# Tuning a minibinder against a Rieske 2Fe-2S domain

The target was a Rieske 2Fe-2S domain-containing protein from the Bacteroidota/Chlorobiota group. Its binding site combined a few strands with neighbouring loops, and the binder was a helical miniprotein of 68 residues.

Target sequence: MSSIPVCSEQDVRSGRGTRVRVNGEDLVLFRVDEHICAVANNCPHQHFAKLHDGLYENGIVTCPMHGWSFDVRTGAPVNAGGRLRTFPAEVRNGTVYVDPGTASSDDGR

Starting binder: NEVIEFLRALLGLSEREAREFLEYAREQNPVMYREILTGDGGSPYLQRNVRNYYEYYRRIMRRERAAQ

Modelled complex:
């Protein structure tokens, strides 16, 4: 519902996740082309808070615990199962905003 | 060694490759290592997790070689 400022866009590194805390939520920011995506740091498999340490390639994050992979834009699983929680995020005037009260919903349409 | 033979059969590895992978897991991922040692080798869930972790391991090794 409401987005809050989280960090400078410059703090979001390419090629890896950037861990942030947003209203008590442990999240990871990923740069995808010109956009920034926000996801939960907990892997949906066994809830290890490790996605910030995950291998990130081509919009896909891979959890280092069991190698489960997810599309950071949609949360969709790539190679196994589960669904990674995503959060609305955008950049305004060089600042990243995230809505921590709304987990990803692809069924709102 | 039952664990090594499990890894060889599941992943199509030589004995040396299976031992190297298992040692990597022992050093870098105690959770996965314990699951490999104590899990039910016939479990499709364990097999999938081991395959996925092995693919992650391969990607890490490839990235490290490219960085040299």
């Amino acid at each position: 519902m409401s987005s809050i400022p989280v960090c400078s866009e410059q703090d979001v590194r390419s090629g890896r996740g950037t861990r942030v805390r947003v209203n008590g939520e442990d999240l990871v920011l990923f740069r995808v082309d010109e956009h920034i995506c926000a996801v939960a740091n907990n892997c949906p498999h066994q809830h290890f808070a490790k996605l910030h340490d995950g291998l990130y390639e081509n919009g896909i994050v891979t959890c280092p615990m069991h190698g489960w992979s997810f599309d950071v834009r949609t949360g969709a699983p790539v190679n196994a199962g589960g669904r990674l929680r995503t959060f609305p995020a955008e950049v305004r005037n060089g600042t990243v905003y995230v809505d921590p009260g709304t987990a990803s919903s692809d069924d709102g349409r | 060694n039952e664990v090594i033979e499990f890894l060889r059969a599941l992943l199509g590895l030589s004995e040396r490759e299976a031992r190297e992978f298992l040692e990597y897991a022992r050093e870098q991922n105690p959770v996965m290592y314990r699951e490999i040692l104590t899990g039910d080798g016939g479990s499709p869930y364990l097999q999938r997790n081991v395959r996925n972790y092995y693919e992650y391991y391969r990607r890490i090794m490839r990235r490290e070689r490219a960085a040299q």

All structures and binding changes here were computed by a structure prediction model, and none was measured.

At the start, the binder's loop residue Asn29 hydrogen-bonded to the backbone of target Pro64 and Met65, while its Val31 rested on target Phe48 and Met65. Binder Met32 and Glu35 (helix 3) and Asn49 and Tyr53 (helix 4) surrounded target His66. Further along helix 4, Tyr56, Arg59 and Arg63 covered the target's strand residues Leu55, Glu57 and Thr62.

Each candidate was built on the best design so far, called the reference, and compared with it. Changes always refer to binder residues.

## 1. Arg8Met/Asn49Asp

Our model suggested that Arg8Met/Asn49Asp greatly enhanced recognition of the target. Position 8, in helix 1, had no stable target contact before or after. Asp49 kept the asparagine's packing against target His66 and its hydrogen bond to Trp68, while binder Arg48 eased away from target Ala80.

A carboxylate may accept that hydrogen bond more strongly, but the contacts did not explain the gain, and neither change was tested alone. Both were carried forward in the new reference.

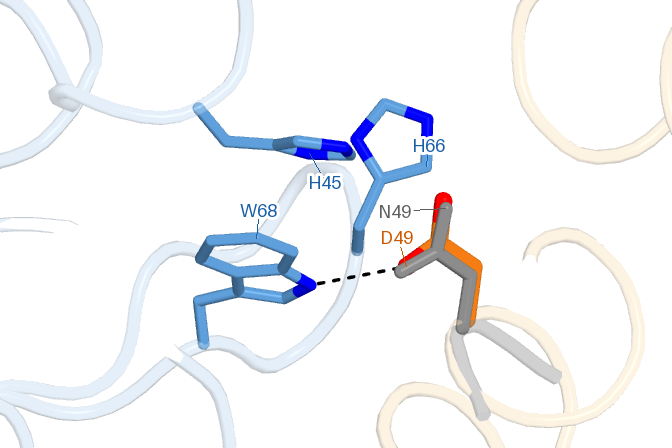
Asn49Asp, with the old side chain in gray, the new one in orange and target His45, His66 and Trp68 in blue. Each close-up shows one of several predicted models, with close polar atoms joined by dashes; the description keeps to bonds found in a majority of the models.

## 2. Glu35Tyr/Arg63Lys

The binder bearing Glu35Tyr/Arg63Lys was predicted to stick to the target worse than the reference. Glu35 had hydrogen-bonded to target His66, whereas tyrosine found no lasting partner. Lys63 still lay against target Leu55 but lacked the arginine's hydrogen bond to the Gly15 backbone. Either missing bond could have mattered, and neither change was kept.

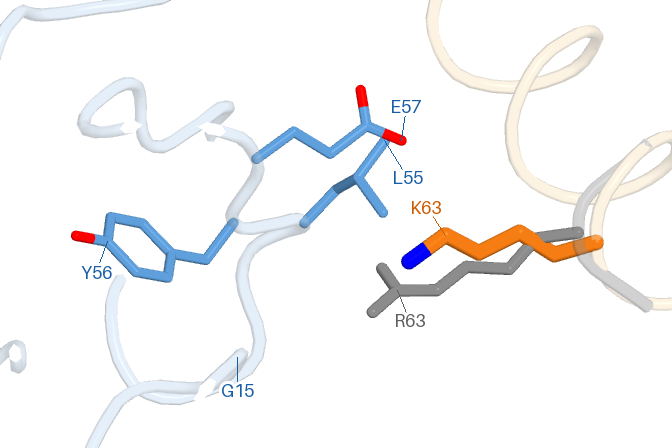
Arg63Lys beside target Gly15, Leu55, Tyr56 and Glu57.

## 3. Asp49Ser/Tyr56His

The model's output for Asp49Ser/Tyr56His was severely impaired binding. The candidate could not be placed reliably, so its contacts were unknown. In the reference, binder Tyr56 lay across target Leu55, Thr62 and Pro64. A smaller, more polar histidine may cover that patch poorly, and serine at 49 may be too short to reach target Trp68. The reference stood.

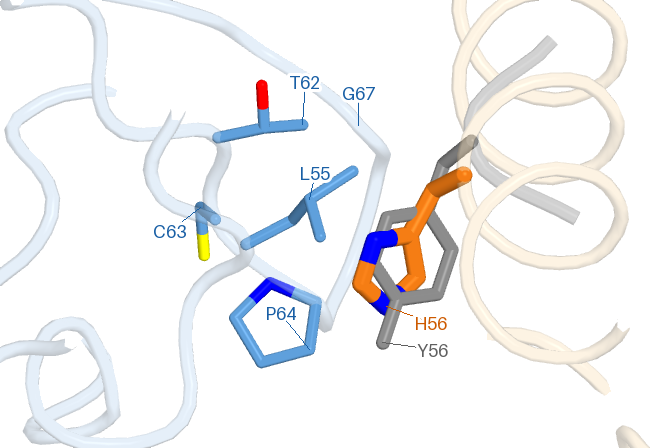
Tyr56His with target Leu55, Thr62 and Pro64.

## 4. Val31Gly/Tyr56Phe/Arg59Tyr

With Val31Gly/Tyr56Phe/Arg59Tyr, predicted binding suffered badly. No trustworthy complex emerged, leaving only the old contacts to reason from. Glycine removed the side chain that had met target Phe48 and Met65, and it also tends to loosen helices. Phenylalanine kept the ring at 56 without its hydroxyl, and tyrosine could not reproduce Arg59's salt bridge to target Glu57. Any of these might have contributed, and all were discarded.

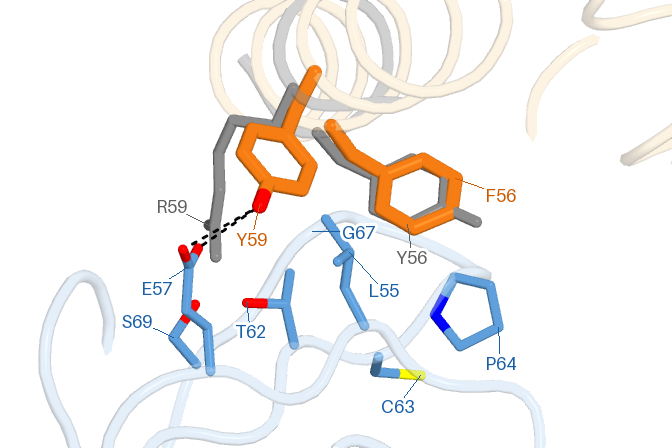
Tyr56Phe and Arg59Tyr near target Leu55, Glu57, Thr62 and Pro64.

## 5. Val31Ala/Arg48Met/Tyr56Lys

For the Val31Ala/Arg48Met/Tyr56Lys variant, the modelled interface bound far worse. Its geometry was too uncertain to read. Binder Arg48 had only grazed target Ala80, so the other changes seemed likelier causes: alanine offers less surface to target Phe48 and Met65, and lysine puts a flexible, charged chain where a ring had covered target Leu55 and Pro64. The candidate was dropped.

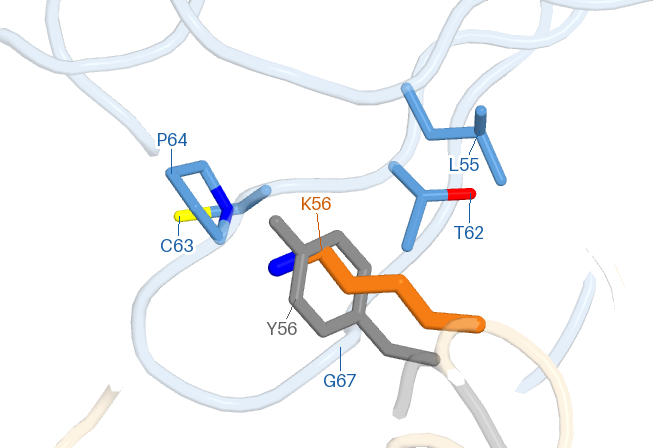
Tyr56Lys alongside target Leu55, Thr62 and Pro64.

## 6. Val31Ile/Tyr56Phe/Ile60Pro

For Val31Ile/Tyr56Phe/Ile60Pro, expected binding was much weaker than the reference's. Again there was no dependable placement, and nothing was kept. Binder Ile60 had only brushed target Leu55, but proline lacks a backbone amide hydrogen and could have distorted helix 4 next to Arg59. The other changes were chemically mild, although this combination could not show that they were harmless.

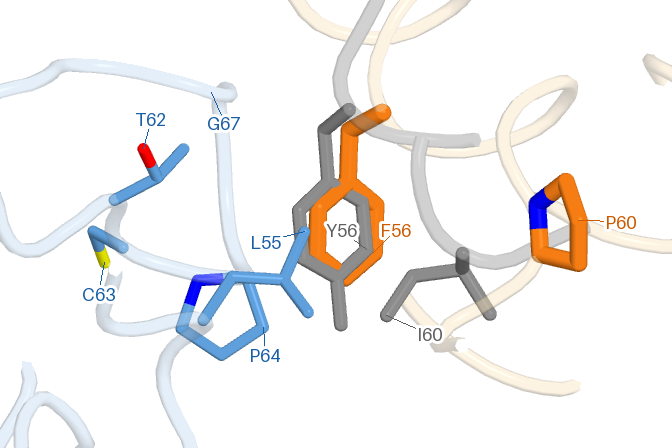
Tyr56Phe and Ile60Pro with target Leu55, Thr62 and Pro64.

## 7. Met32Val/Glu35Asp/Arg48Gln

Our model suggested that Met32Val/Glu35Asp/Arg48Gln strongly hindered recognition of the target. Val32 leaned on target His66 as methionine had, and position 48 remained at the fringe of target Ala80. The clearest difference was at 35, where the hydrogen bond to target His66 dwindled to a faint touch.

Aspartate has glutamate's charge but is one methylene shorter, so reach may matter here. Valine and aspartate are also poorer helix formers than the residues they replaced. The reference was retained.

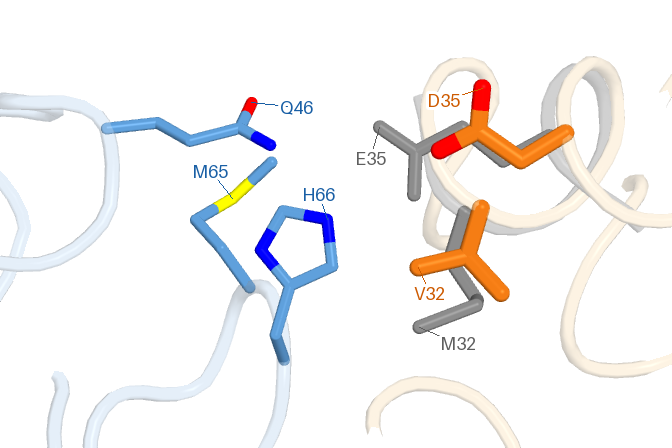
Met32Val and Glu35Asp near target Gln46, Met65 and His66.

## 8. Val31Lys/Tyr53His/Arg59Val

The binder bearing Val31Lys/Tyr53His/Arg59Val was predicted to stick far worse than the reference. Without a reliable structure, the reasons could only be inferred. Lysine brought a charge to the position facing hydrophobic target Phe48 and Met65, and histidine shrank the ring that had met target His66. Valine could supply neither Arg59's salt bridge to target Glu57 nor its hydrogen bond to Thr62. None went forward.

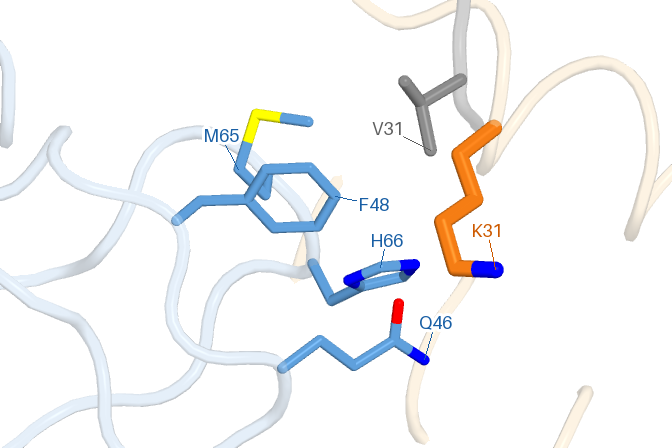
Val31Lys beside target Gln46, Phe48, Met65 and His66.

## 9. Pro30Gln/Ile60Leu/Glu64Leu

The model's output for Pro30Gln/Ile60Leu/Glu64Leu was improved binding. Binder positions 30 (helix 3) and 64 (helix 4) made no persistent target contact in either form, and Leu60 skimmed target Leu55 just as isoleucine had. Nearby, however, binder Arg63 recovered a salt bridge to target Glu57 that it had made in the starting design.

Removing Glu64 may have freed that arginine from a competing charge, or the leucines may have steadied the helix. No single change could be credited, and all three entered the new reference.

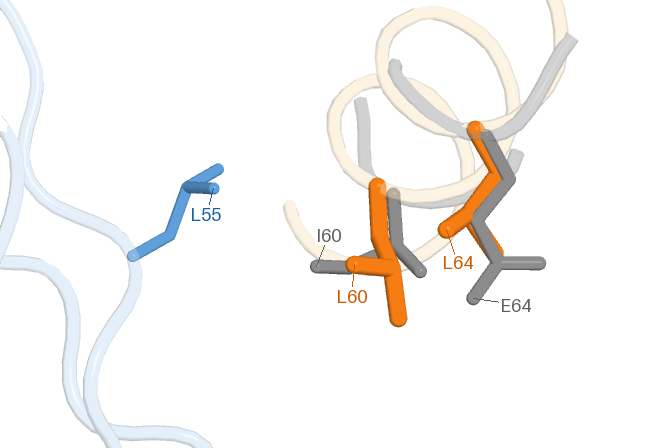
Ile60Leu and Glu64Leu with target Leu55.

## 10. Asn29Gln/Met32Leu

With Asn29Gln/Met32Leu, computed binding suffered. Gln29 kept the hydrogen bond to the backbone of target Met65 and also packed against that residue, but it lost the bond to Pro64. Leu32 preserved the contact with target His66. Backbone partners have little freedom to adjust, so the longer amide may have fitted less well, though a cost from leucine could not be excluded. Both changes were left behind.

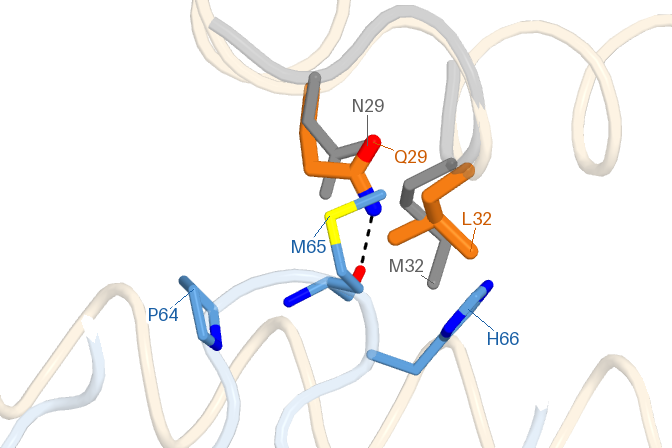
Asn29Gln and Met32Leu by target Pro64, Met65 and His66.

## 11. Asn29Gly/Leu60Ile/Arg63Trp

For the Asn29Gly/Leu60Ile/Arg63Trp variant, the modelled interface bound much worse. Gly29 gave up the hold on the backbone of target Pro64 and Met65, while position 60 stayed marginal. Trp63 still covered target Leu55, but it replaced the Glu57 salt bridge with a hydrogen bond and lost the arginine's bond to the backbone of target Tyr56. Weakening both ends of the interface probably added up. The reference was unchanged.

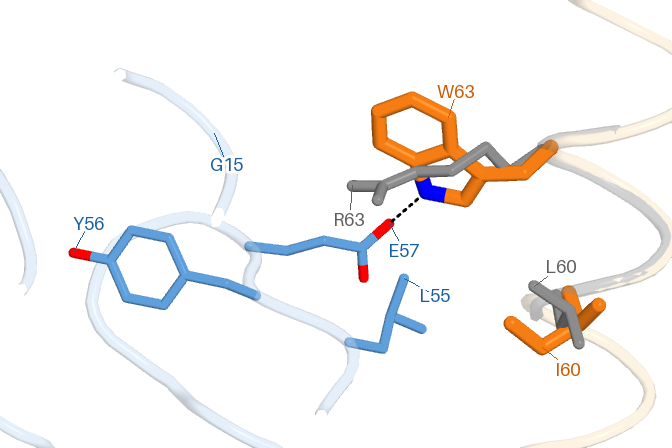
Arg63Trp and Leu60Ile near target Gly15, Leu55, Tyr56 and Glu57.

## 12. Arg59Tyr/Leu60Ile

For Arg59Tyr/Leu60Ile, expected binding was far weaker than the reference's. Tyr59 lay on target Leu55 and hydrogen-bonded to Glu57, but the salt bridge and the bond to target Thr62 were gone. Ile60 made no consistent contact, and binder Arg63 also lost its salt bridge. A neutral hydrogen bond appeared to be a poor substitute for charge pairing, although the return to isoleucine may have shared the blame. Neither change was adopted.

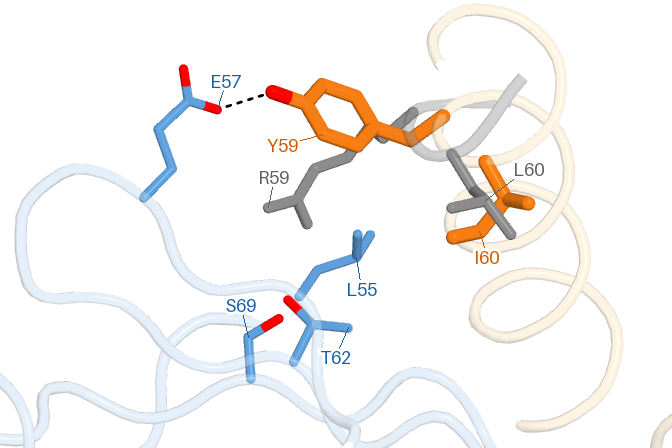
Arg59Tyr and Leu60Ile with target Leu55, Glu57, Thr62 and Ser69.

## 13. Leu60Asn/Arg63Glu

Our model suggested that Leu60Asn/Arg63Glu sharply hindered recognition of the target. Asn60 remained peripheral, like the leucine before it. Glu63 scarcely reached target Leu55 and lost the arginine's links to target Tyr56 and Glu57. Placing an acid near target Glu57 plausibly turned attraction into repulsion, and asparagine may also have weakened the helix. This candidate was set aside.

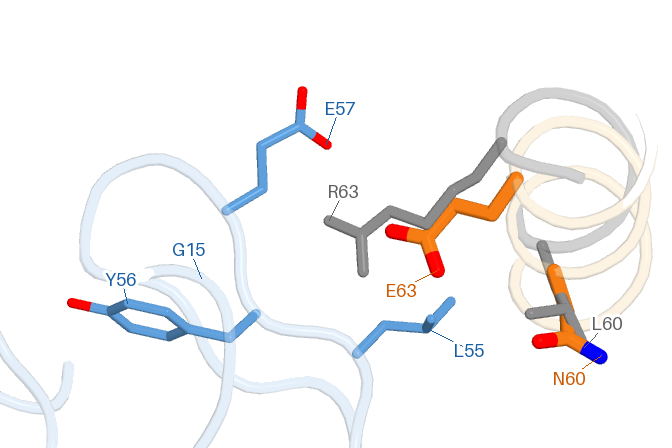
Arg63Glu and Leu60Asn beside target Gly15, Leu55, Tyr56 and Glu57.

## 14. Asp49Tyr/Asn52Gln

The binder bearing Asp49Tyr/Asn52Gln was predicted to stick much worse than the reference. The model did not settle on a credible arrangement. In the current reference, Asp49 hydrogen-bonded to target His45 and Trp68, while Asn52, a turn along helix 4, sat against target Gly67 and bonded to Asn79. Both replacements were larger and may have crowded this close polar fit. Neither was kept.

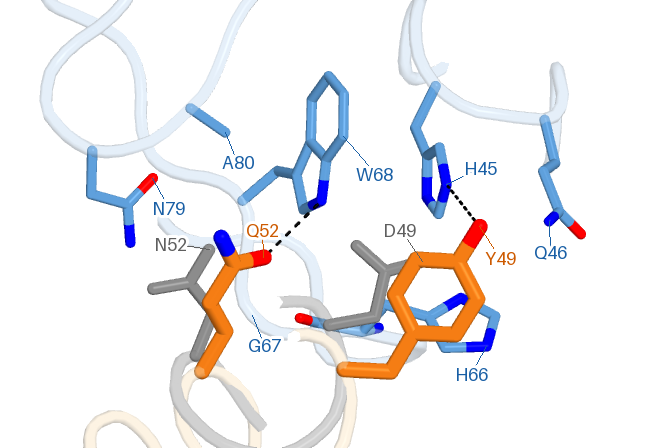
Asn52Gln and Asp49Tyr among target His45, His66, Gly67, Trp68 and Asn79.

## 15. Asn29Glu/Glu35Arg

The model's output for Asn29Glu/Glu35Arg was heavily impaired binding. New contacts could not be assigned with confidence. Unlike asparagine, a charged glutamate side chain cannot donate hydrogen bonds to backbone carbonyls such as that of target Pro64. Arginine at 35 reversed the charge of a partner of target His66. Either could have disrupted the grip on this loop, and the reference stayed.

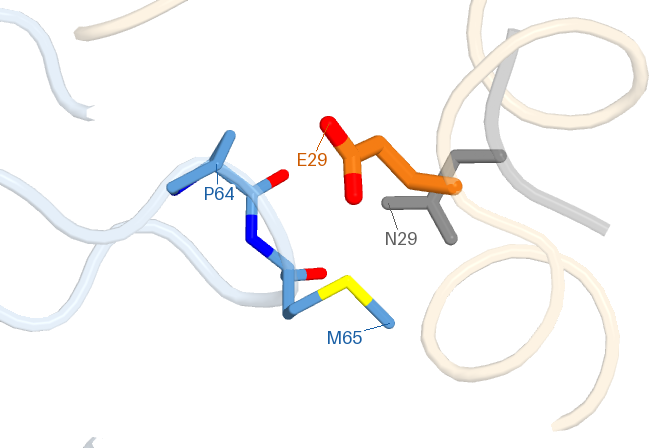
Asn29Glu next to target Pro64 and Met65.

## 16. Arg59Phe/Leu60Ala

With Arg59Phe/Leu60Ala, predicted binding suffered. Phe59 rested against target Leu55 and Glu57 without the arginine's polar bonds, and Ala60 stayed at the edge of the interface. Binder Arg63 lost both its packing on target Leu55 and its salt bridge, while binder Tyr56 gained contact with target Cys63.

The added packing apparently did not make up for the lost charge pairs, so the changes were rejected. The contacts did not clearly explain why the loss was smaller than in candidate 12.

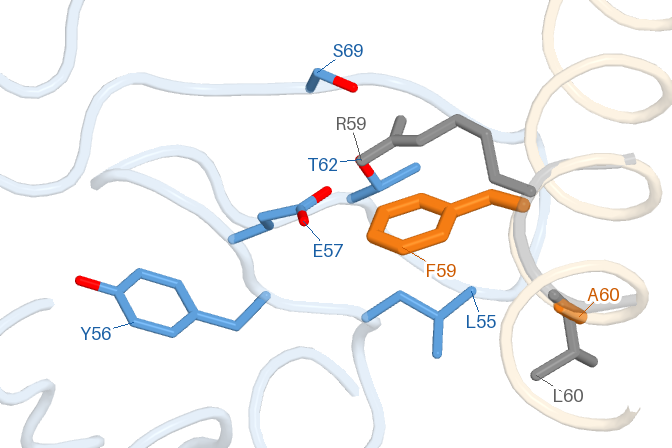
Arg59Phe and Leu60Ala with target Leu55, Tyr56, Glu57 and Thr62.

## The resulting design and what the target wants

Candidate 9 was the best overall, with predicted binding far better than the start's and a confidently modelled interface. It carried Arg8Met/Pro30Gln/Asn49Asp/Ile60Leu/Glu64Leu.

Final binder: NEVIEFLMALLGLSEREAREFLEYAREQNQVMYREILTGDGGSPYLQRDVRNYYEYYRRLMRRLRAAQ

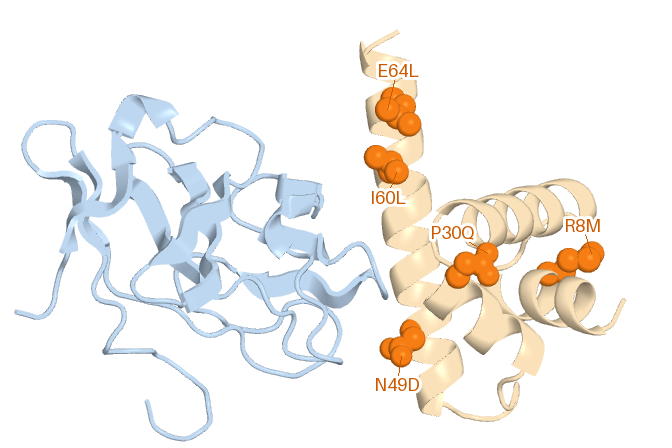
The whole final complex, with the target in pale blue, the binder in pale orange and side chains that differ from the start as orange spheres.

Because changes always came in groups, preferences at single positions remain inferences. Around the target's Pro64 to Trp68 stretch, the predictions favored polar binder side chains of a particular length: Asn29 for the target backbone, Glu35 for His66, Asp49 for His45 and Trp68, and Asn52 for Asn79. Packing came from a small hydrophobic residue at binder position 31, methionine at 32 and tyrosines at 53 and 56.

On the strands, they favored arginines at binder positions 59 and 63, which could lie across target Leu55 while pairing with Glu57. Helix-friendly leucines at binder positions 60 and 64 accompanied the best result despite making little or no contact.

The predictions argued against replacing those arginines with aromatic or acidic residues, resizing the polar side chains around the loop, putting charge at binder position 31 or 56, and introducing proline into helix 4.